Student: The target is a bacterial DNA-cytosine methyltransferase: MPIVSTVRRLRRDQTDAERKLWFRLRDRRLNGLKFRRQVTIGHYIADFCCESARLILELDGGQHATQQDRDAERTAALEAQGYLVLRFWNNDVLQNMDGVLESILNTLRPVPPPPHPSPLPEGEREQT

The starting minibinder is: QKSVDEVLRLMEERMGENFYRILYYIKYFFKKKKSRDGIAAVNFNQLVDRKGKGLKKEELEELKRKMFERADELQ

Computed backbone of the complex, before any changes:
């Protein structure tokens, strides 16, 4: 089929991936965490944001590798505002939602304190 | 090699708690899945490329190795 139908499919996949992920995040469905969509942060609009965890989720079409410099500048600006940014390919959201959600949850765990001070004998250079 | 250590130090300083969240992410996902091409690898590789902008290819690989080492040291 013509290139036009491919572009429409990629655009539909972007919209579908956003809706599918939002359905899993809305209303505190993911571990009670509050996510919002299309959140303005500085000069950028983040796809999804959990403010309490300072976490931003961004979806990407995967076919635009040449946009990595722009994505890197965007991500760096969001990180300068104190956010951790996770980016997922639209195809992963559409085809592997469980993996996407697991990734999100793993970065949202409370950072445990440094290993509970084990009374164990010291190893050199342990804490960082 | 010096540039890699400085990049890693700056990552820890500027990201603060988020740096350790990434290290935990690395530890649990790569340890469990044994895969470098999954969702976890994509996020990790993109972070390394972004924070290591300006590093040579071999220096980027060294940065990855050092982050794996730091993740393995977490308790």
């Amino acid at each position: 089929m013509p290139i036009v139908s491919t572009v429409r499919r990629l655009r539909r996949d972007q919209t579908d991936a956003e809706r599918k992920l939002w359905f899993r995040l809305r209303d505190r469905r993911l571990n009670g965490l509050k996510f919002r969509r299309q959140v303005t942060i500085g000069h950028y609009i983040a796809d999804f944001c959990c403010e309490s965890a300072r976490l931003i989720l961004e979806l990407d079409g995967g076919q635009h590798a040449t946009q990595q410099d722009r994505d890197a500048e965007r991500t760096a600006a969001l990180e300068a505002q104190g956010y951790l940014v996770l980016r997922f390919w639209n195809n992963d959201v559409l085809q592997n939602m469980d993996g996407v959600l697991e990734s999100i949850l793993n970065t949202l765990r409370p950072v445990p304190p440094p290993p509970h001070p084990s009374p164990l004998p010291e190893g050199e250079r342990e804490q960082t | 090699q010096k540039s890699v250590d400085e990049v890693l130090r700056l990552m820890e300083e500027r990201m603060g708690e988020n740096f350790y969240r990434i290290l935990y992410y690395i530890k649990y996902f790569f340890k469990k899945k044994k895969s470098r091409d999954g969702i976890a690898a994509v996020n990790f590789n993109q972070l390394v490329d972004r924070k290591g902008k300006g590093l040579k290819k071999e220096e980027l690989e060294e940065l990855k190795r050092k982050m794996f080492e730091r993740a393995d040291e977490l308790q």

How does it sit on the target?

Tutor: All structures and binding outcomes here are predictions, with no measurements behind them. On the binder's second helix, Asn18, Arg21 and Ile22 gather around target Leu84, and Arg21 hydrogen-bonds to the target backbone at Ala53 and Thr107. Binder Glu17 and Tyr24 meet a target loop at Val111 and Pro112.

On the third helix, Ile39 nestles against target Phe88, Asp92, Gly99 and Val100, while binder Asn43 hydrogen-bonds to the backbone of target Arg87. Salt bridges join binder Lys33 to target Glu102, and binder Arg50 and Lys51 to target Glu79.

Student: With tryptophan in place of Phe29 and glycine in place of Arg50, how well does this binder bind?

Tutor: Probably less well than before. Phe29 lies against target Glu102, and Arg50 touches target Ala72 and Thr75 besides pairing with Glu79. The mutant has no reliable predicted placement. Glycine removes that charge and can loosen a helix, while tryptophan adds bulk, so either edit could be responsible.

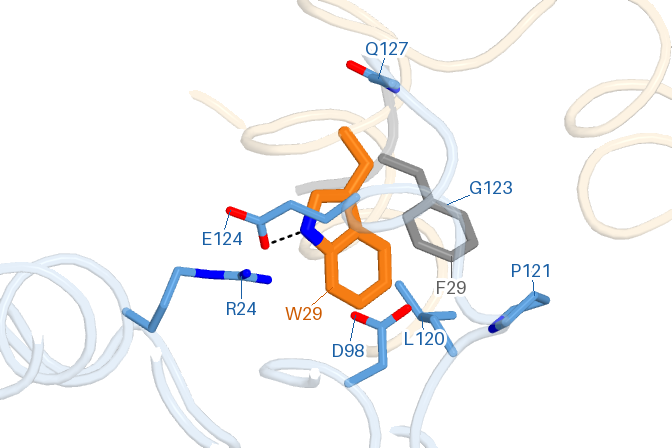
Tryptophan (orange) in place of binder Phe29 (gray), with the old binder overlaid on the new pose and target residues including Asp98, Leu120 and Pro121 in blue. Dashes in these pictures mark polar contacts in a single prediction; the text goes by what most predictions agree on, which may be fewer bonds.

Student: With only tryptophan in place of Arg50, would you call the binder stronger or weaker?

Tutor: Weaker, by prediction, and its position is uncertain. Tryptophan offers plenty of surface but no positive charge, which suggests that the salt bridge to target Glu79 matters.

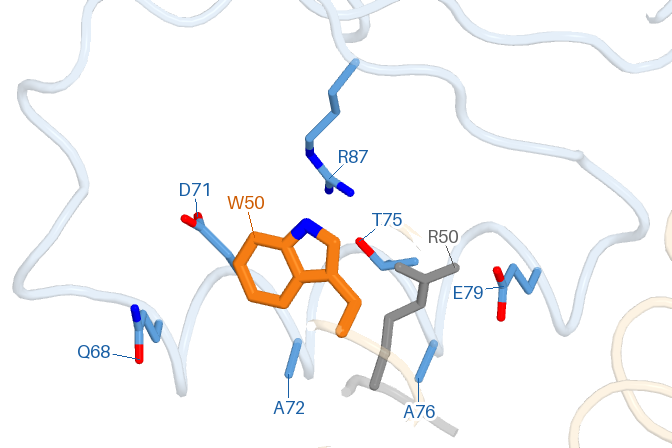
Tryptophan in place of binder Arg50, with target Ala72, Thr75 and Glu79.

Student: What is your verdict on glutamine in place of Tyr20 with aspartate in place of Arg21: a help, a hindrance, or neither?

Tutor: A predicted hindrance, with no clear docking arrangement. Tyr20 has no steady contact in the parent sequence, our best design so far, whereas Arg21 reaches the target backbone. Short, negative aspartate cannot donate those hydrogen bonds, making it the likelier cause, though the edits are not separated.

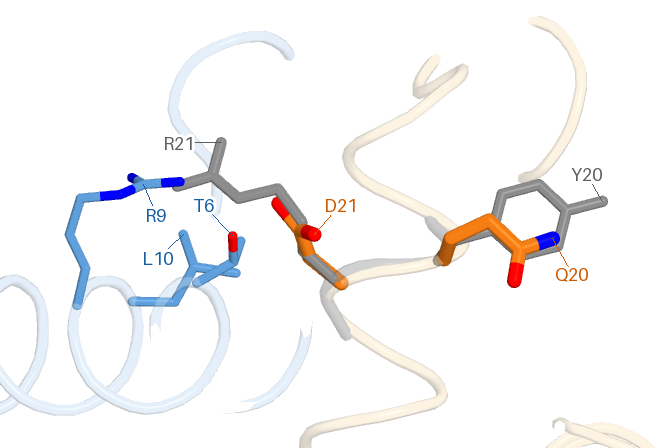
Glutamine in place of binder Tyr20 and aspartate in place of Arg21, overlaid on the new pose with target Thr6, Arg9 and Leu10.

Student: Would a mutant with leucine in place of Tyr25 and asparagine in place of Phe29 outcompete the parent sequence?

Tutor: Yes, by a large predicted margin, and both edits carry forward. Leu25 keeps the tyrosine's contacts with target Ser103 and Thr107. Asn29 trades the ring's contact with target Glu102 for hydrogen bonds to Ser103 and Asn106. The binder shifts, bringing its Tyr20 against target Val111 and its Arg21 against target Thr107. Smaller side chains, one of them polar, may suit this polar helix face, but neither edit can take sole credit.

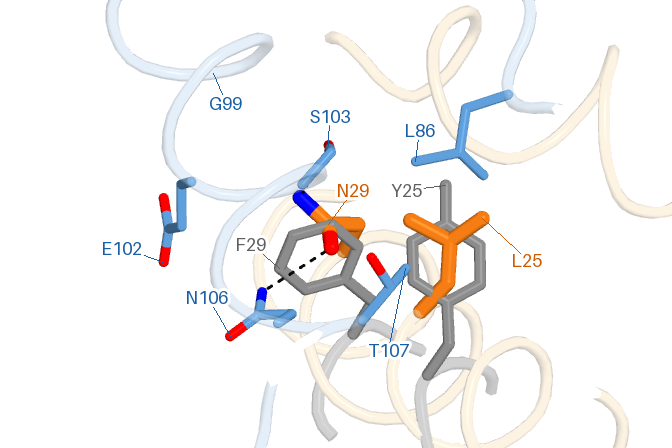
Leucine in place of binder Tyr25 and asparagine in place of Phe29, with target Glu102, Ser103, Asn106 and Thr107.

Student: Does tyrosine in place of Arg21 reduce the binder's affinity?

Tutor: Yes, predicted affinity falls sharply, and no trustworthy pose emerges. Arginine lies against target Leu84 and Thr107 while bonding to the backbone at Ala53 and Thr107. A rigid ring with a lone hydroxyl probably cannot span those sites.

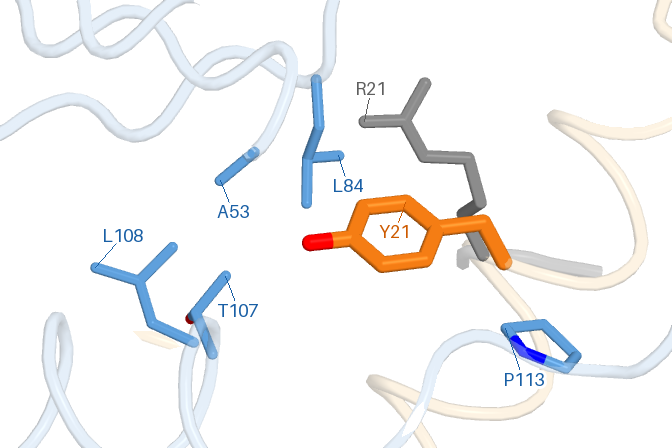
Tyrosine in place of binder Arg21, overlaid on the new pose with target Ala53, Leu84 and Thr107.

Student: Do arginine in place of Tyr28 and glutamate in place of Lys34 make a better or a worse binder?

Tutor: A worse one, as modelled. Tyr28 rests against target Asn106 and Arg109. Arginine keeps touching Asn106 and bonds to its backbone, but brings positive charge close to Arg109. The binder shifts, and its Glu17, Tyr20 and Tyr24 lose their contacts at target Val111 and Pro112. Repulsion is a plausible cause, since binder position 34 has no steady contact before or after.

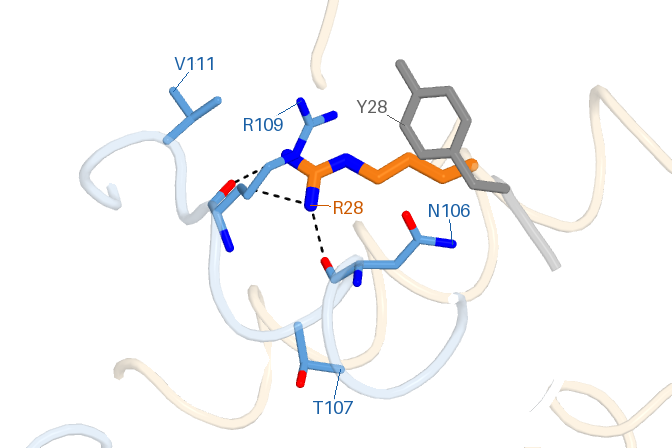
Arginine in place of binder Tyr28, with target Asn106, Arg109 and Val111.

Student: With asparagine in place of Ile22 and valine in place of Ile39, how well does it bind?

Tutor: Far less well, the predictions say, and its placement is unresolved. Ile22 covers target Leu84, and Ile39 fills the patch around target Phe88 and Val100. Making one polar and shortening the other probably weakens hydrophobic packing, though their shares are unknown.

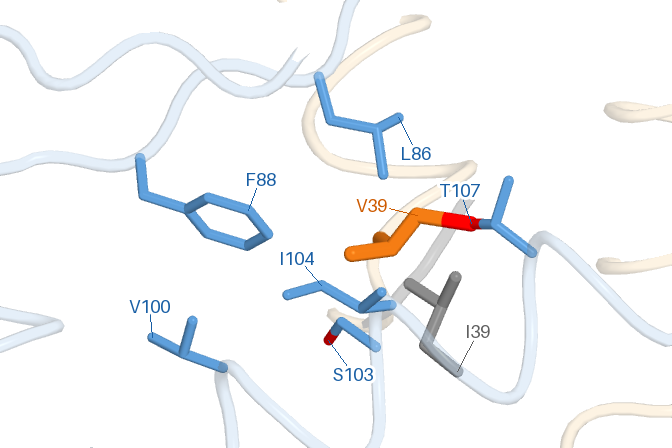
Valine in place of binder Ile39, overlaid on the new pose with target Leu86, Phe88 and Val100.

Student: Would phenylalanine in place of Glu17 give a stronger or weaker binder?

Tutor: A much weaker one is predicted, without a dependable pose. Glu17 touches target Val111, so a hydrophobic ring might seem suitable. The contacts do not explain this loss.

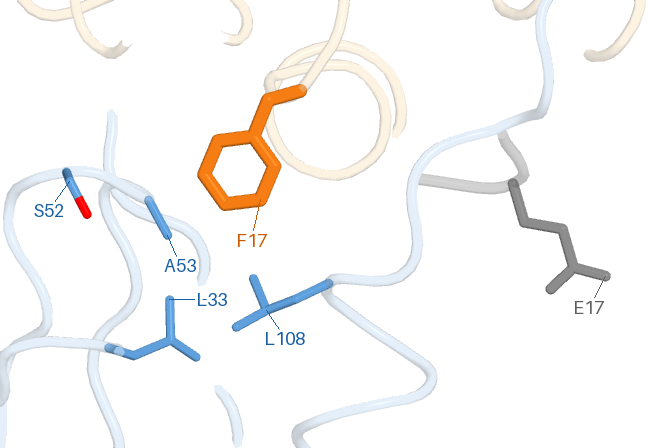
Phenylalanine in place of binder Glu17, overlaid on the new pose with target Leu33, Ala53 and Leu108.

Student: Is arginine in place of Tyr20 a help, a hindrance, or neither?

Tutor: A large computed hindrance. In the parent sequence, Tyr20 now lies against target Val111 and Pro114, nonpolar residues that probably suit a ring better than a charged group. Where the mutant sits is unclear.

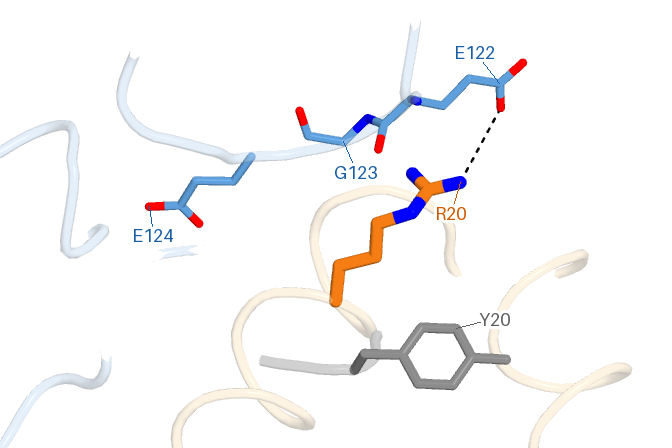
Arginine in place of binder Tyr20, overlaid on the new pose with target Glu122, Gly123 and Glu124.

Student: Would a mutant with isoleucine in place of Tyr28 and glutamine in place of Leu47 outcompete the parent sequence?

Tutor: No, it is expected to lose heavily, and it cannot be placed with confidence. Isoleucine may lack the ring's reach across target Asn106 and Arg109. Binder Leu47 only grazes target Glu79, but its replacement could also contribute.

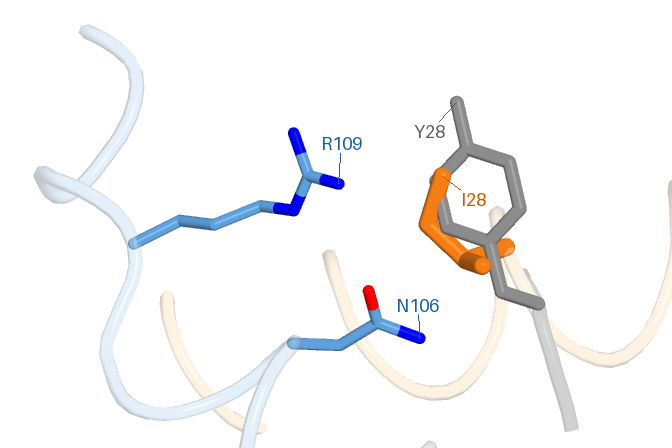
Isoleucine in place of binder Tyr28, with target Asn106 and Arg109.

Student: Does leucine in place of Arg50 reduce affinity?

Tutor: Yes, computed affinity drops steeply, leaving the pose in doubt. Leucine favors helices but, like glycine and tryptophan, cannot pair with target Glu79. That again points to the charge.

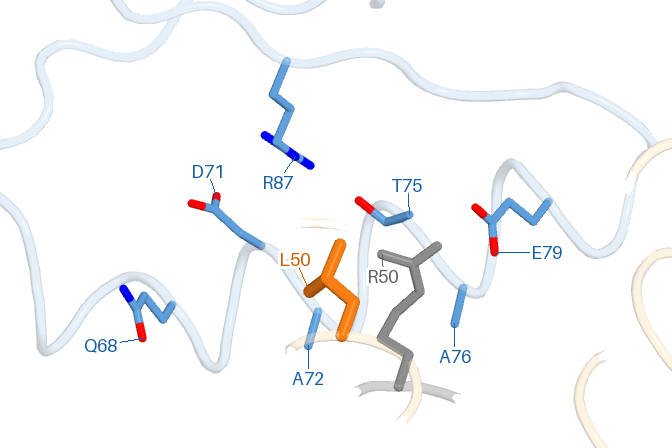
Leucine in place of binder Arg50, with target Ala72, Thr75 and Glu79.

Student: Does glutamine in place of Asn29 make this binder better or worse?

Tutor: Neither; predicted binding stays comparable, and Asn29 is kept. Glutamine still hydrogen-bonds to target Ser103, adding a bond to its backbone and contact with target Glu102. However, the bond to target Asn106 goes, as does binder Asn43's packing against target Arg87. The gains and losses seem to cancel.

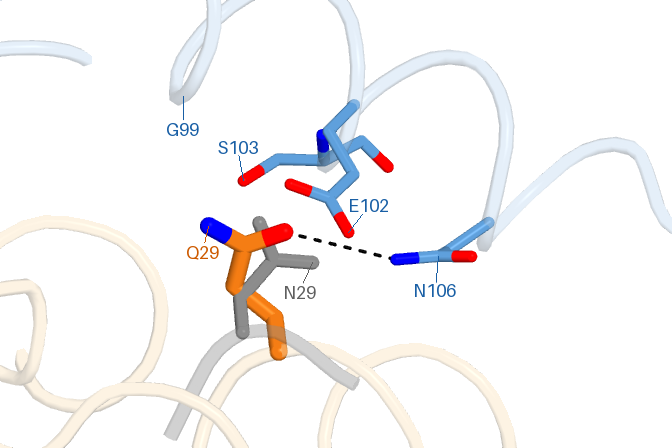
Glutamine in place of binder Asn29, with target Glu102, Ser103 and Asn106.

Student: With isoleucine in place of Glu17 and leucine in place of Arg36, how well does it bind?

Tutor: Much less well, by prediction, with no convincing docked position. Glu17 meets target Val111, while binder Arg36 has no regular partner on the target. Both edits exchange charge for hydrophobic surface, but the contacts reveal no clear cause.

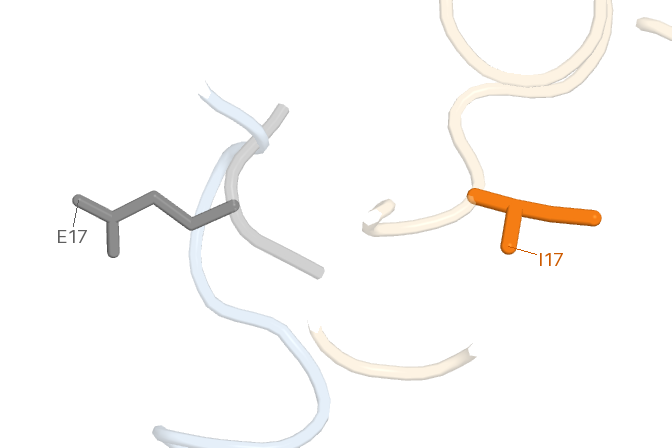
Isoleucine in place of binder Glu17, overlaid on the new pose with no target residue close enough to draw.

Student: Would you call a binder with valine in place of Asn18 stronger or weaker?

Tutor: Far weaker, as modelled, and its new contacts are uncertain. Asn18 sits against target Leu84. Valine loses the polar amide and branches close to the backbone, either of which might disturb the fit.

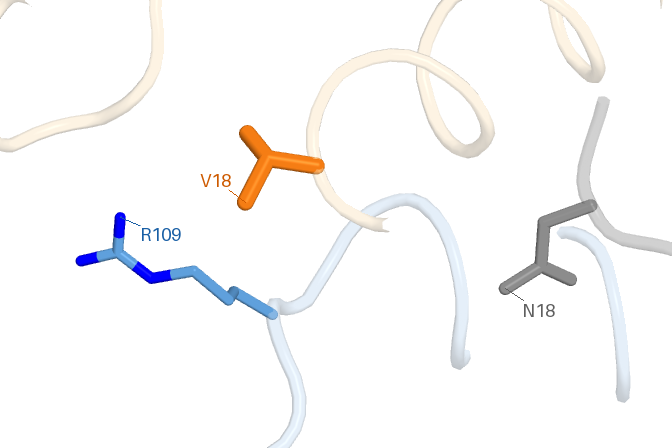
Valine in place of binder Asn18, overlaid on the new pose with target Arg109.

Student: What is your verdict on proline in place of Glu17 with glutamate in place of Lys34?

Tutor: A predicted help, and both edits join the parent sequence. Pro17 keeps the contact with target Val111, and binder position 34 still has no steady partner. Binder Tyr24 gains a hydrogen bond to the backbone of target Pro110, although binder Asn43 loses its packing against target Arg87. Proline may steady the start of the second helix. Glu34 also appears in the losing mutant with Arg28, so its own effect is unresolved.

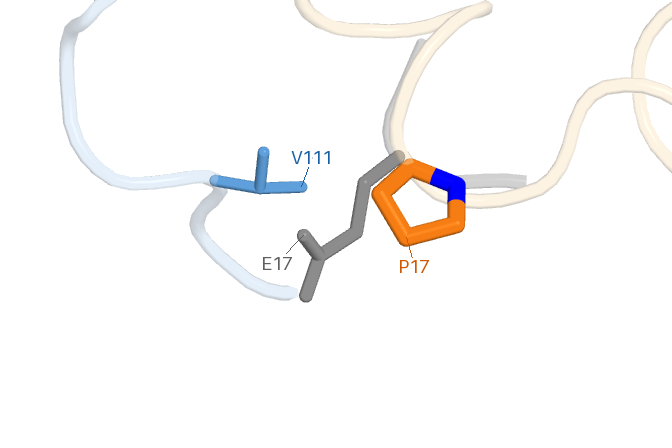
Proline in place of binder Glu17, with target Val111.

Student: Would a mutant with tyrosine in place of Val42 outcompete the parent sequence?

Tutor: Yes, it is predicted to, and the edit is kept. Valine only brushes target Trp89. Tyrosine lies against target Asp60, Arg87 and Trp89 and hydrogen-bonds to Asp60, while binder Asn43 regains its packing against Arg87. A longer ring with a polar tip seems to suit this mixed aromatic and charged patch.

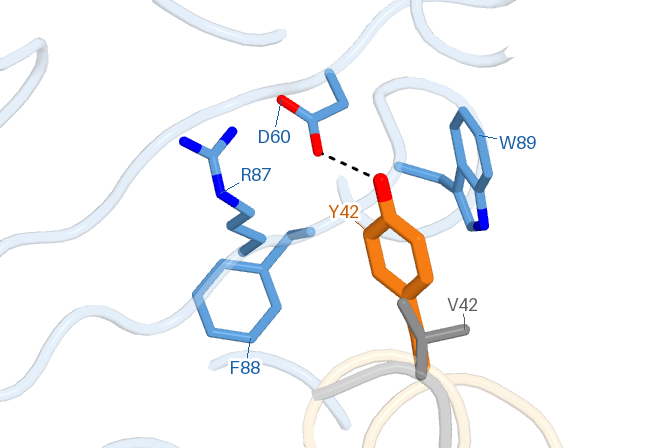
Tyrosine in place of binder Val42, with target Asp60, Arg87 and Trp89.

Student: Which design ranks highest overall?

Tutor: The one carrying Pro17, Leu25, Asn29, Glu34 and Tyr42, which is predicted to bind far better than the starting design: QKSVDEVLRLMEERMGPNFYRILYLIKYNFKKKESRDGIAAYNFNQLVDRKGKGLKKEELEELKRKMFERADELQ

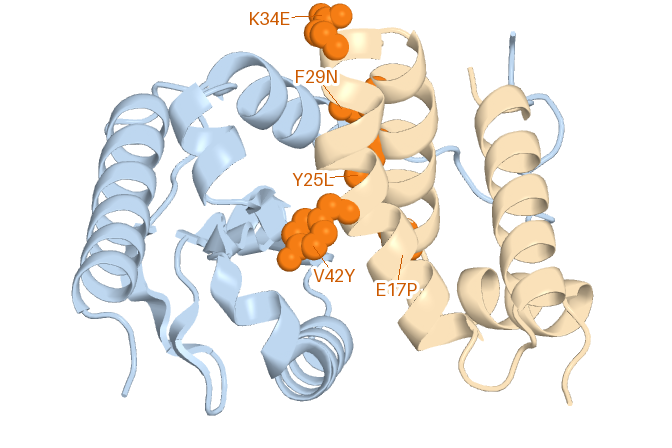
The whole final complex, with the target pale blue, the binder pale orange and side chains that differ from the start as orange spheres.

Student: What does this target want from a binder?

Tutor: On the binder's second helix, the predictions favor Arg21 bonding to the target backbone, with Asn18 and Ile22 against target Leu84. They favor tyrosines at binder positions 20, 24 and 28 along the target's stretch from Asn106 to Pro112, and leucine at 25 with an amide at 29 facing target Ser103. Binder Pro17 is favored, at least alongside Glu34.

On the third helix, they favor hydrophobic Ile39 by target Phe88, Tyr42 reaching target Asp60 and Trp89, Asn43 bonding to the target strand, and positive Arg50 opposite target Glu79.

They disfavor uncharged replacements for binder Arg50, tyrosine or aspartate at 21, arginine at 20, valine at 18, and phenylalanine or isoleucine at 17. Positive charge beside target Arg109 and reduced hydrophobic packing at binder positions 22 and 39 also look unfavorable, though any lesson drawn from paired edits is less certain.